# Reading a minibinder interface with a YceI family protein

The starting design is a helical minibinder of 64 residues that rests its first and third helices against its target, a YceI family protein from Rhodocyclales.

Target sequence: MHRPPLTRLALAGALAFGTAGGAWAVEYGTLDSAASTVGFRFSQMGVTLDGQFKRFSGQLRFDPAKPEAASTTVEVPLSGIDTGTAEGNDEAKAKTWFDTAAHPVARFVSSGVKPLGANRYEVAGELTIKGNRRAVSFPVTYTPGPSAASFDGSLTLNRTDFGIGEGEWSSAEIVAHKVEVVFHLVAKPLAP

Starting binder: MSEKLREFLEEIEELWEEIKKRAKREGRKELSPEDKEELKRLFRKYFPQNWKFFLDVYEKKLRE

Modelled complex:
Amino acid sequence: MHRPPLTRLALAGALAFGTAGGAWAVEYGTLDSAASTVGFRFSQMGVTLDGQFKRFSGQLRFDPAKPEAASTTVEVPLSGIDTGTAEGNDEAKAKTWFDTAAHPVARFVSSGVKPLGANRYEVAGELTIKGNRRAVSFPVTYTPGPSAASFDGSLTLNRTDFGIGEGEWSSAEIVAHKVEVVFHLVAKPLAP
Amino acid sequence: MSEKLREFLEEIEELWEEIKKRAKREGRKELSPEDKEELKRLFRKYFPQNWKFFLDVYEKKLRE
């Protein structure tokens, strides 16, 4: 008895069930933003600080049998930043930081996906923040589930590559240049 | 780095060392009212639009 892919015409030929070895191809669609998180971590004056973006949207096309054909686009309205304080949120939106009045949305568009084994994938693409576009690449772990899958990963950014924190704020002595982005993305399978 | 930023870093390092010594001597893990006023004055001198955020960061810094 082989495991799927199933065919509707093979039912009669595989008395125990229809049979051939392999996994169903599964595609995923719209990200479930209520179940997903996008967080970040950075250092100011030697103190580790955490924040998150509570609102974002995205599309994910992913079939684990054909991972190189996968694609994703994620958009994050930057006005949804949560630094833990109202003052931090206001600062982050200001012209010297994200300048959300002129650049309201950060966007990631994938350009390639390579399997790394054990449900891990190297995802490459272009990240645009504050009008600055940069190529990024980062590992993602895929966890399948009966009603949804999750995609977990992290990447380290240099905020000055995006013009985030200008003038006196460009100094690493006040705010470190490295920002770690950590994400947990949940998506449901698309209906056939 | 600007001369203003360098002055800030020197002043905050000196003040912070003094605050840490006082807090340790008194067994405190939180800023005293005196500590907060000294920090507030310094942060307002260099960052008048952001001093509350700096104060929040330094309250966390003492607890660590």

On binder helix 1, Leu5, Phe8 and Leu9 cover a patch formed by target Met45, Glu173 and Ile174. Helix 3 lies across target Gln44, Met45, Val47 and Leu49, and also reaches Glu87 and Trp169. All structures and outcomes here are computed predictions, untested by experiment. Each variant makes one swap in the parent sequence, meaning the best binder so far.

## 1. F53K

Binder Phe53, on helix 3, rests against target Gln44 and Gly88. Should we expect F53K to leave binding intact, or change it? Leave it about intact, the prediction says, and the parent sequence is retained.

The binder adopts a different pose, in which Lys53 touches target Val47, hydrogen-bonds to the Thr48 backbone and forms a salt bridge with Asp50. These contacts may compensate for the missing ring.

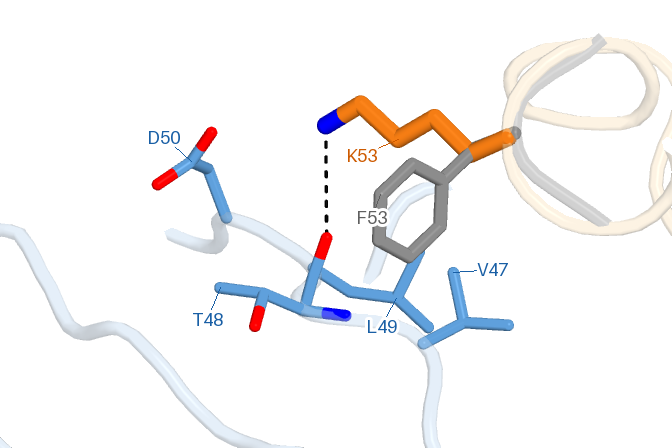
F53K near target Val47, Thr48 and Asp50, with the old binder laid onto the new pose, the old side chain gray, the new one orange and target residues blue. These views use one predicted model apiece and draw its polar contacts as dashes; some don't hold up in repeat predictions, and the text doesn't count them.

## 2. F54M

Binder Phe54, on helix 3, sits among target Met45, Trp169 and Ile174. Does F54M impair binding? No, it greatly improves predicted binding, and the swap is carried forward.

Met54 stays against target Met45 and Trp169 but leaves Ile174. Binder Asp56 gains a hydrogen bond to target Thr85, while binder Asn50 loses its bond to target Glu91. A flexible hydrophobic chain may fit here better than a rigid ring, letting the helix settle.

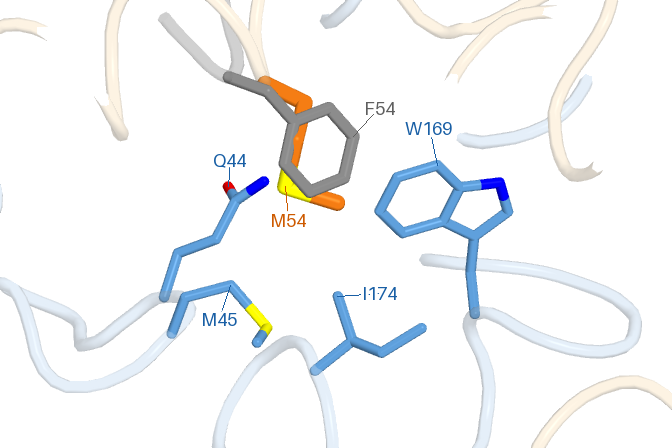
F54M beside target Met45, Trp169 and Ile174.

## 3. L5E

Binder Leu5, on helix 1, leans on target Ile174. Is L5E tolerated without loss of affinity? No, predicted affinity falls, so the parent sequence stands.

Glu5 still touches target Ile174 and adds a hydrogen bond to Ser171, but it lies close to Glu173. Repulsion between the negative charges probably outweighs the new bond.

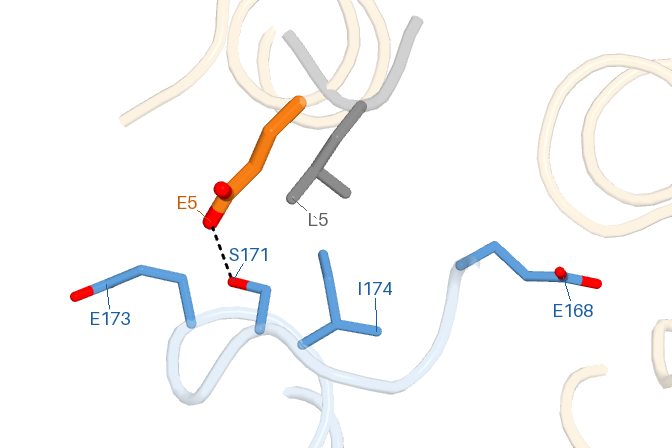
L5E near target Ser171, Glu173 and Ile174.

## 4. F47H

Phe47, in a binder loop, lies against target Trp169. Would you say F47H pushes affinity up or down? Down, and a long way in the prediction, so the swap is dropped.

The variant cannot be placed reliably on the target, leaving its contacts unknown. Histidine is smaller and more polar than phenylalanine and may cover the tryptophan less well.

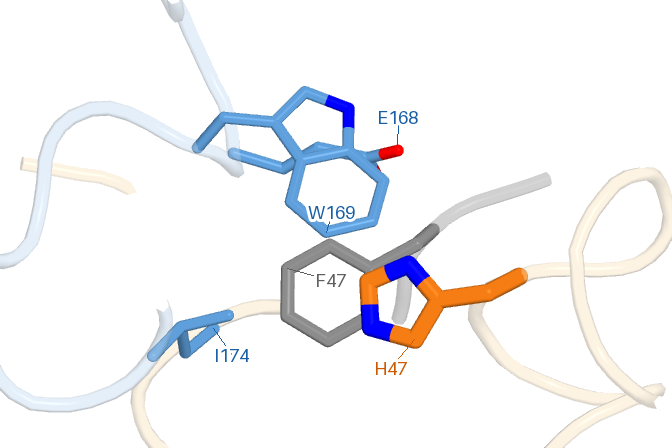
F47H with target Glu168, Trp169 and Ile174.

## 5. V57T

Binder Val57, on helix 3, touches target Gln44 and Val47. Does V57T make the binder stickier? No, it is predicted to be far less sticky, and valine stays.

Thr57 keeps both neighbours and even hydrogen-bonds to target Gln44, although binder Ser2 loses its bond to target Glu168. Threonine has nearly valine's shape, with a hydroxyl replacing a methyl. Taking that hydroxyl out of water likely costs more than its new bond returns.

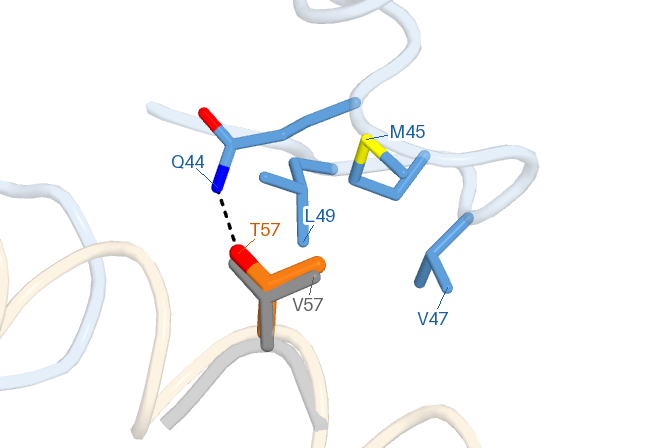
V57T beside target Gln44 and Val47.

## 6. Y58W

Binder Tyr58, on helix 3, contacts target Met45. Could Y58W give the binder a tighter hold? No, the modelled hold is much looser, and tyrosine is kept.

No dependable bound arrangement emerges, so contacts cannot explain the result. The larger ring system may simply not fit.

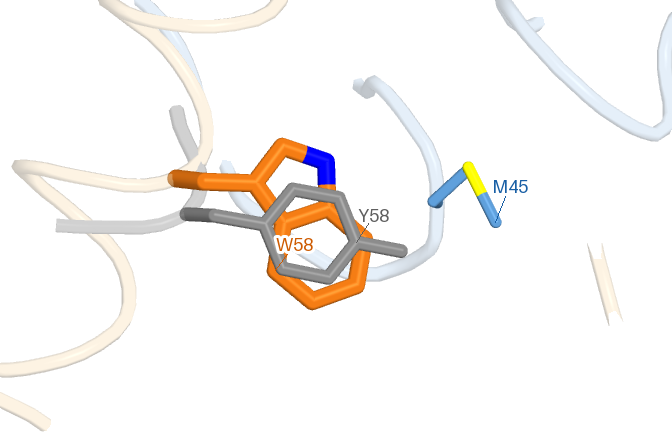
Y58W with target Met45.

## 7. F8L

In the parent sequence, Phe8 reaches from helix 1 to target Ile174. Should we expect F8L to leave binding intact, or change it? Change it, with a far worse prediction, so the swap is discarded.

Leu8 makes no consistent contact with the target. It is still hydrophobic, but apparently lacks the reach of the ring.

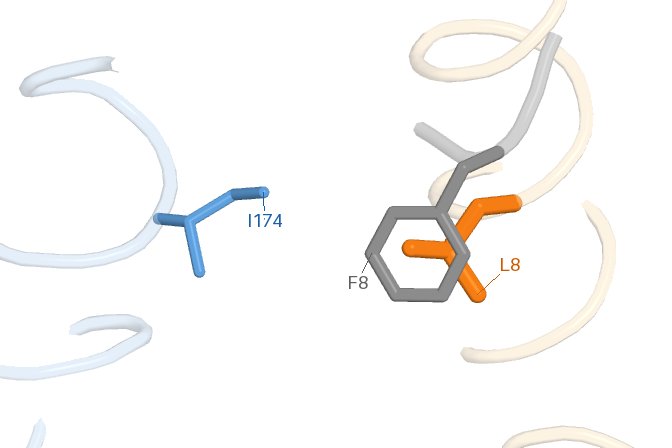
F8L with target Ile174.

## 8. K61L

Binder Lys61, on helix 3, lies along target Val47 and hydrogen-bonds to the Met45 backbone. Does K61L impair binding? Yes, predicted binding is severely impaired, and lysine remains.

Where this variant sits is uncertain. Leucine's side chain cannot donate a hydrogen bond, so the swap plausibly removes an anchor near the end of the helix.

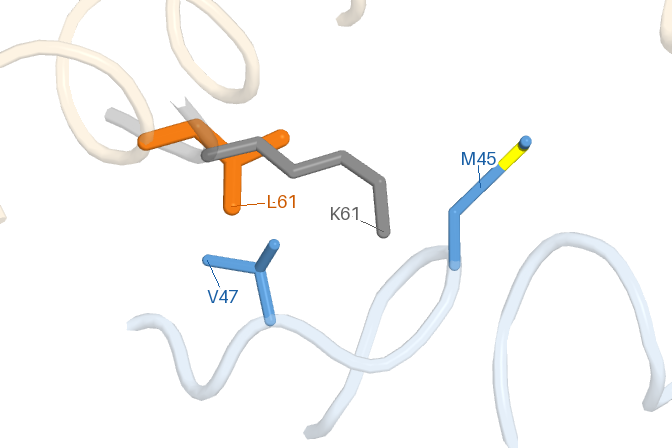
K61L with target Met45 and Val47.

## 9. N50K

Asn50, in the binder loop before helix 3, nestles against target Glu91 and Trp169. Is N50K tolerated without loss of affinity? No, much of the computed affinity is lost, and asparagine stays.

A lysine near a glutamate looks attractive, yet the calculation finds no convincing placement for the binder. Perhaps this spot has room only for a compact side chain.

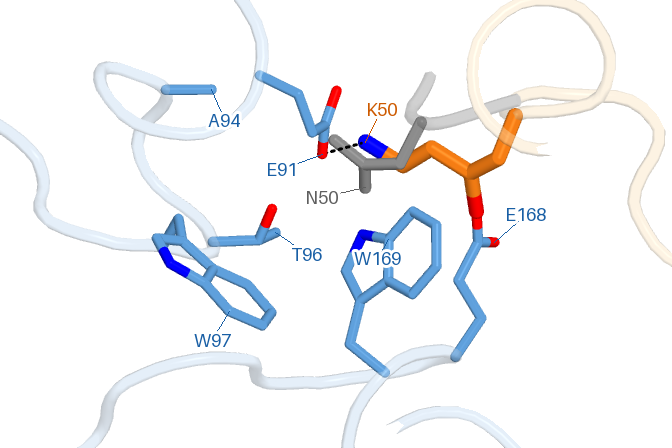
N50K with target Glu91, Trp97, Glu168 and Trp169.

## 10. F53A

Binder Phe53 now touches target Gln44, Leu49 and Gly88. Which way do you think F53A pushes affinity? Sharply down, according to the prediction, so the parent sequence is unchanged.

Ala53 touches only target Glu91, probably leaving a gap where the ring sat. Lysine was tolerated here earlier, but it came with a different pose and polar bonds that a methyl group cannot make.

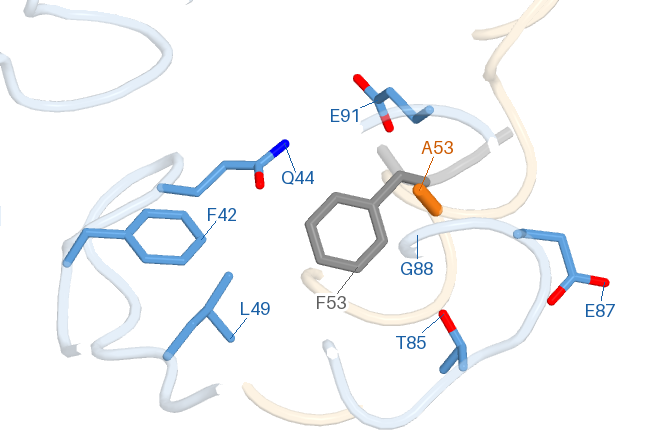
F53A among target Gln44, Leu49, Gly88 and Glu91.

## 11. D56Y

Binder Asp56, on helix 3, touches and hydrogen-bonds to target Thr85, with Glu87 close by. Does D56Y make the binder stickier? Yes, it is modelled as stickier, and the parent sequence becomes F54M/D56Y.

Tyr56 rests on target Thr85 without the hydrogen bond. Binder Lys60 also trades its bond to the target Thr48 backbone for contact with Leu49. The gain likely comes from removing a negative charge near target Glu87 while offering a broad ring for packing.

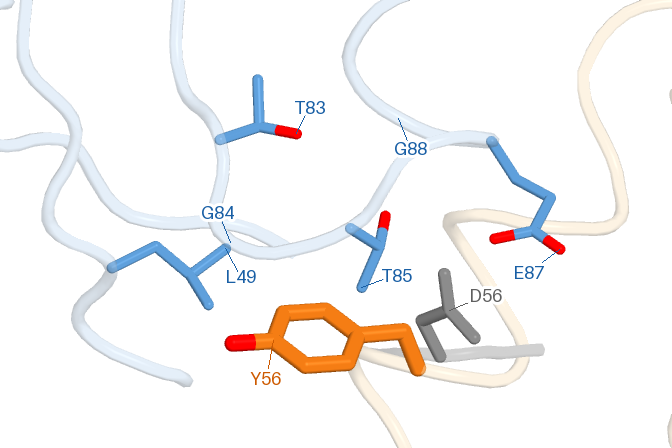
D56Y near target Leu49, Thr85 and Glu87.

## 12. S2T

Ser2, near the binder's N terminus, hydrogen-bonds to target Glu168. Could S2T tighten the hold? No, the predicted hold stays similar, and the swap is not adopted.

Thr2 has no lasting target partner, while binder Met1 picks up contact with target Glu173. The serine's bond may be worth little, or the new contact may offset its loss.

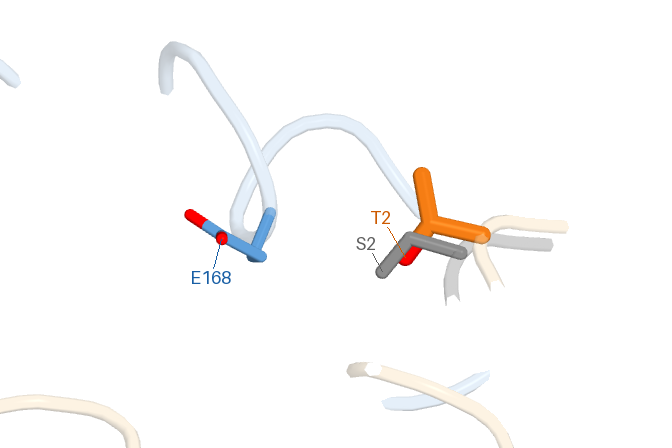
S2T with target Glu168.

## 13. L5Q

Binder Leu5 still lies against target Ile174. Should we expect L5Q to leave binding intact, or change it? Change it, for the better in the prediction, and L5Q joins the parent sequence.

Gln5 touches target Ser171 and Ile174, and hydrogen-bonds to Ser170 and the Gly167 backbone. Binder Leu9 also reaches target Ile174, though binder Ser2 lets go of target Glu168. Compare the earlier glutamate: glutamine is similar in size but neutral and able to donate hydrogen bonds, which seems to suit this acidic target loop.

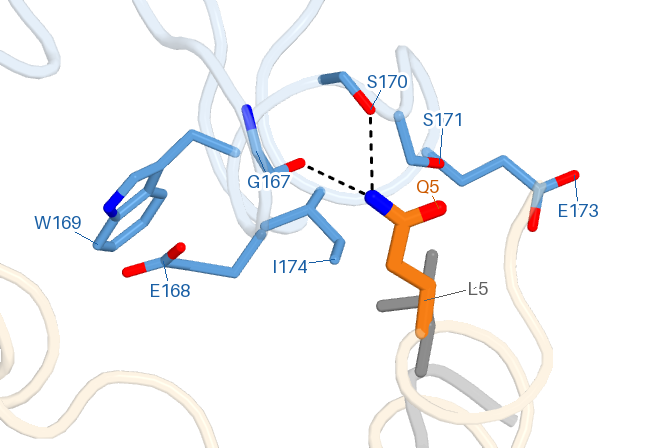
L5Q beside target Gly167, Ser170, Ser171 and Ile174.

## 14. F8W

Binder Phe8 now contacts both Met45 and Ile174 of the target. Does F8W impair binding? Yes, computed binding suffers greatly, and phenylalanine is retained.

Trp8 keeps the same partners, but binder Gln5 loses its hydrogen bonds to target Gly167 and Ser170. The bulkier ring may nudge helix 1 away from that loop.

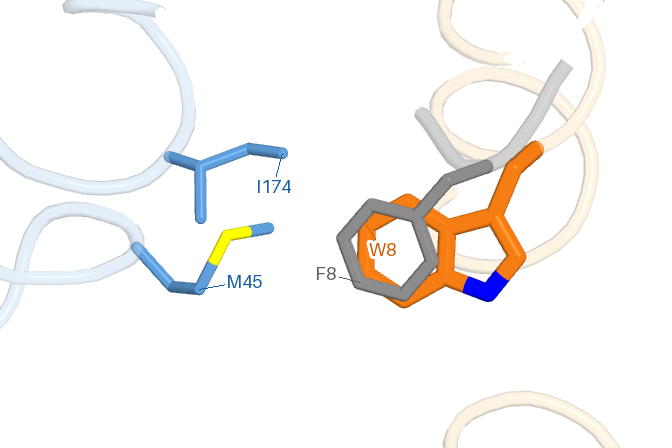
F8W beside target Met45 and Ile174.

## 15. K52R

Binder Lys52, on helix 3, touches target Glu87, and its backbone hydrogen-bonds to target Glu91. Is K52R tolerated without loss of affinity? Yes, with predicted affinity about unchanged, so the parent sequence keeps lysine.

Arg52 makes the same contacts. The charge is conserved and the hydrogen bond uses the main chain, which probably explains the tolerance.

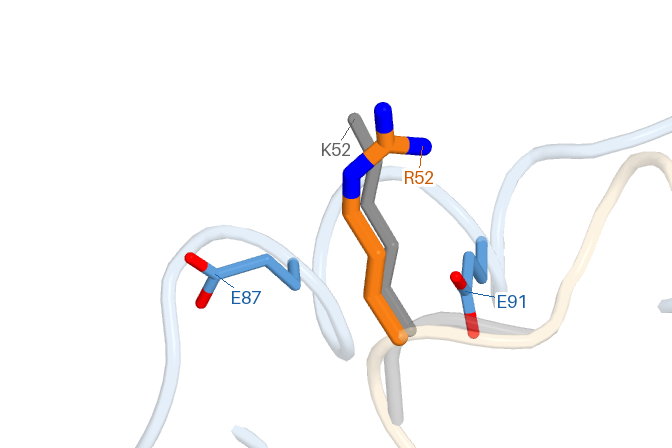
K52R near target Glu87 and Glu91.

## 16. F53D

Binder Phe53 sits against target Gln44, Leu49 and Gly88, with its backbone hydrogen-bonded to target Glu91. In your view, does F53D push affinity up or down? Down, by a large predicted margin, and the swap is set aside.

Asp53 loses these contacts and brings a negative charge near target Glu91, which also loses its bond to the backbone of binder Lys52. Lost packing and repulsion likely act together, without the compensation that lysine found.

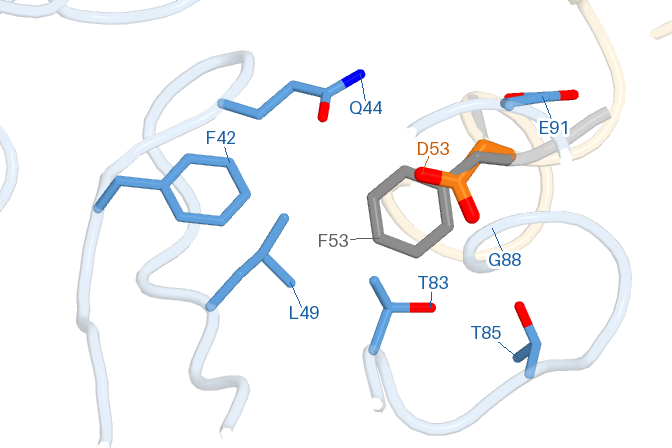
F53D among target Gln44, Leu49, Gly88 and Glu91.

## 17. F8V

The ring of binder Phe8 spans target Met45 and Ile174. Does F8V make the binder stickier? No, it is computed to be much less sticky, and the parent sequence stands.

Val8 fails to engage the target steadily, and neighbouring binder residues Met1, Gln5 and Leu9 lose contacts too. Taken with leucine and tryptophan, this suggests a site closely matched to phenylalanine's size.

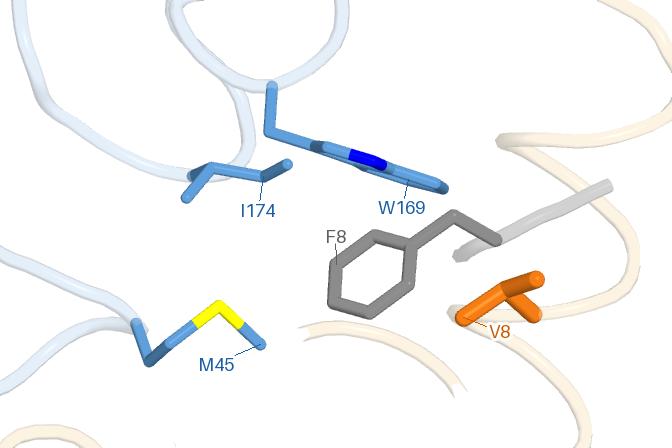
F8V with target Met45, Trp169 and Ile174.

## What this target asks of a binder

The best design overall is L5Q/F54M/D56Y. It is predicted to bind far better than the starting design, and its interface is modelled with confidence.

Final binder: MSEKQREFLEEIEELWEEIKKRAKREGRKELSPEDKEELKRLFRKYFPQNWKFMLYVYEKKLRE

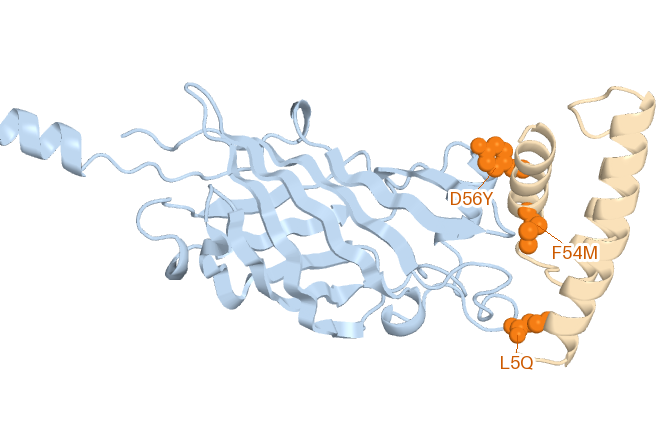
The whole final complex, with the target pale blue, the binder pale orange and the side chains changed by L5Q/F54M/D56Y as orange spheres.

The predictions favor closely fitted hydrophobic cover over target Met45, Trp169 and Ile174, supplied by binder Phe8, Phe47, Tyr58 and a flexible Met54. Along the target strands, they favor nonpolar Val57 on the binder, with Lys61 bonding to the nearby target backbone. Binder position 53 does well with phenylalanine in this pose, although lysine fared similarly in another.

Around that core, the predictions favor a neutral hydrogen-bonding glutamine at binder position 5, tyrosine over aspartate at 56, and asparagine over lysine at 50. Positions 2 and 52 accept conservative swaps. What they disfavor is acidic side chains near target Glu87, Glu91 or Glu173, added polarity at binder positions 47 and 57, tryptophan at 8 or 58, and small replacements for the rings at 8 and 53.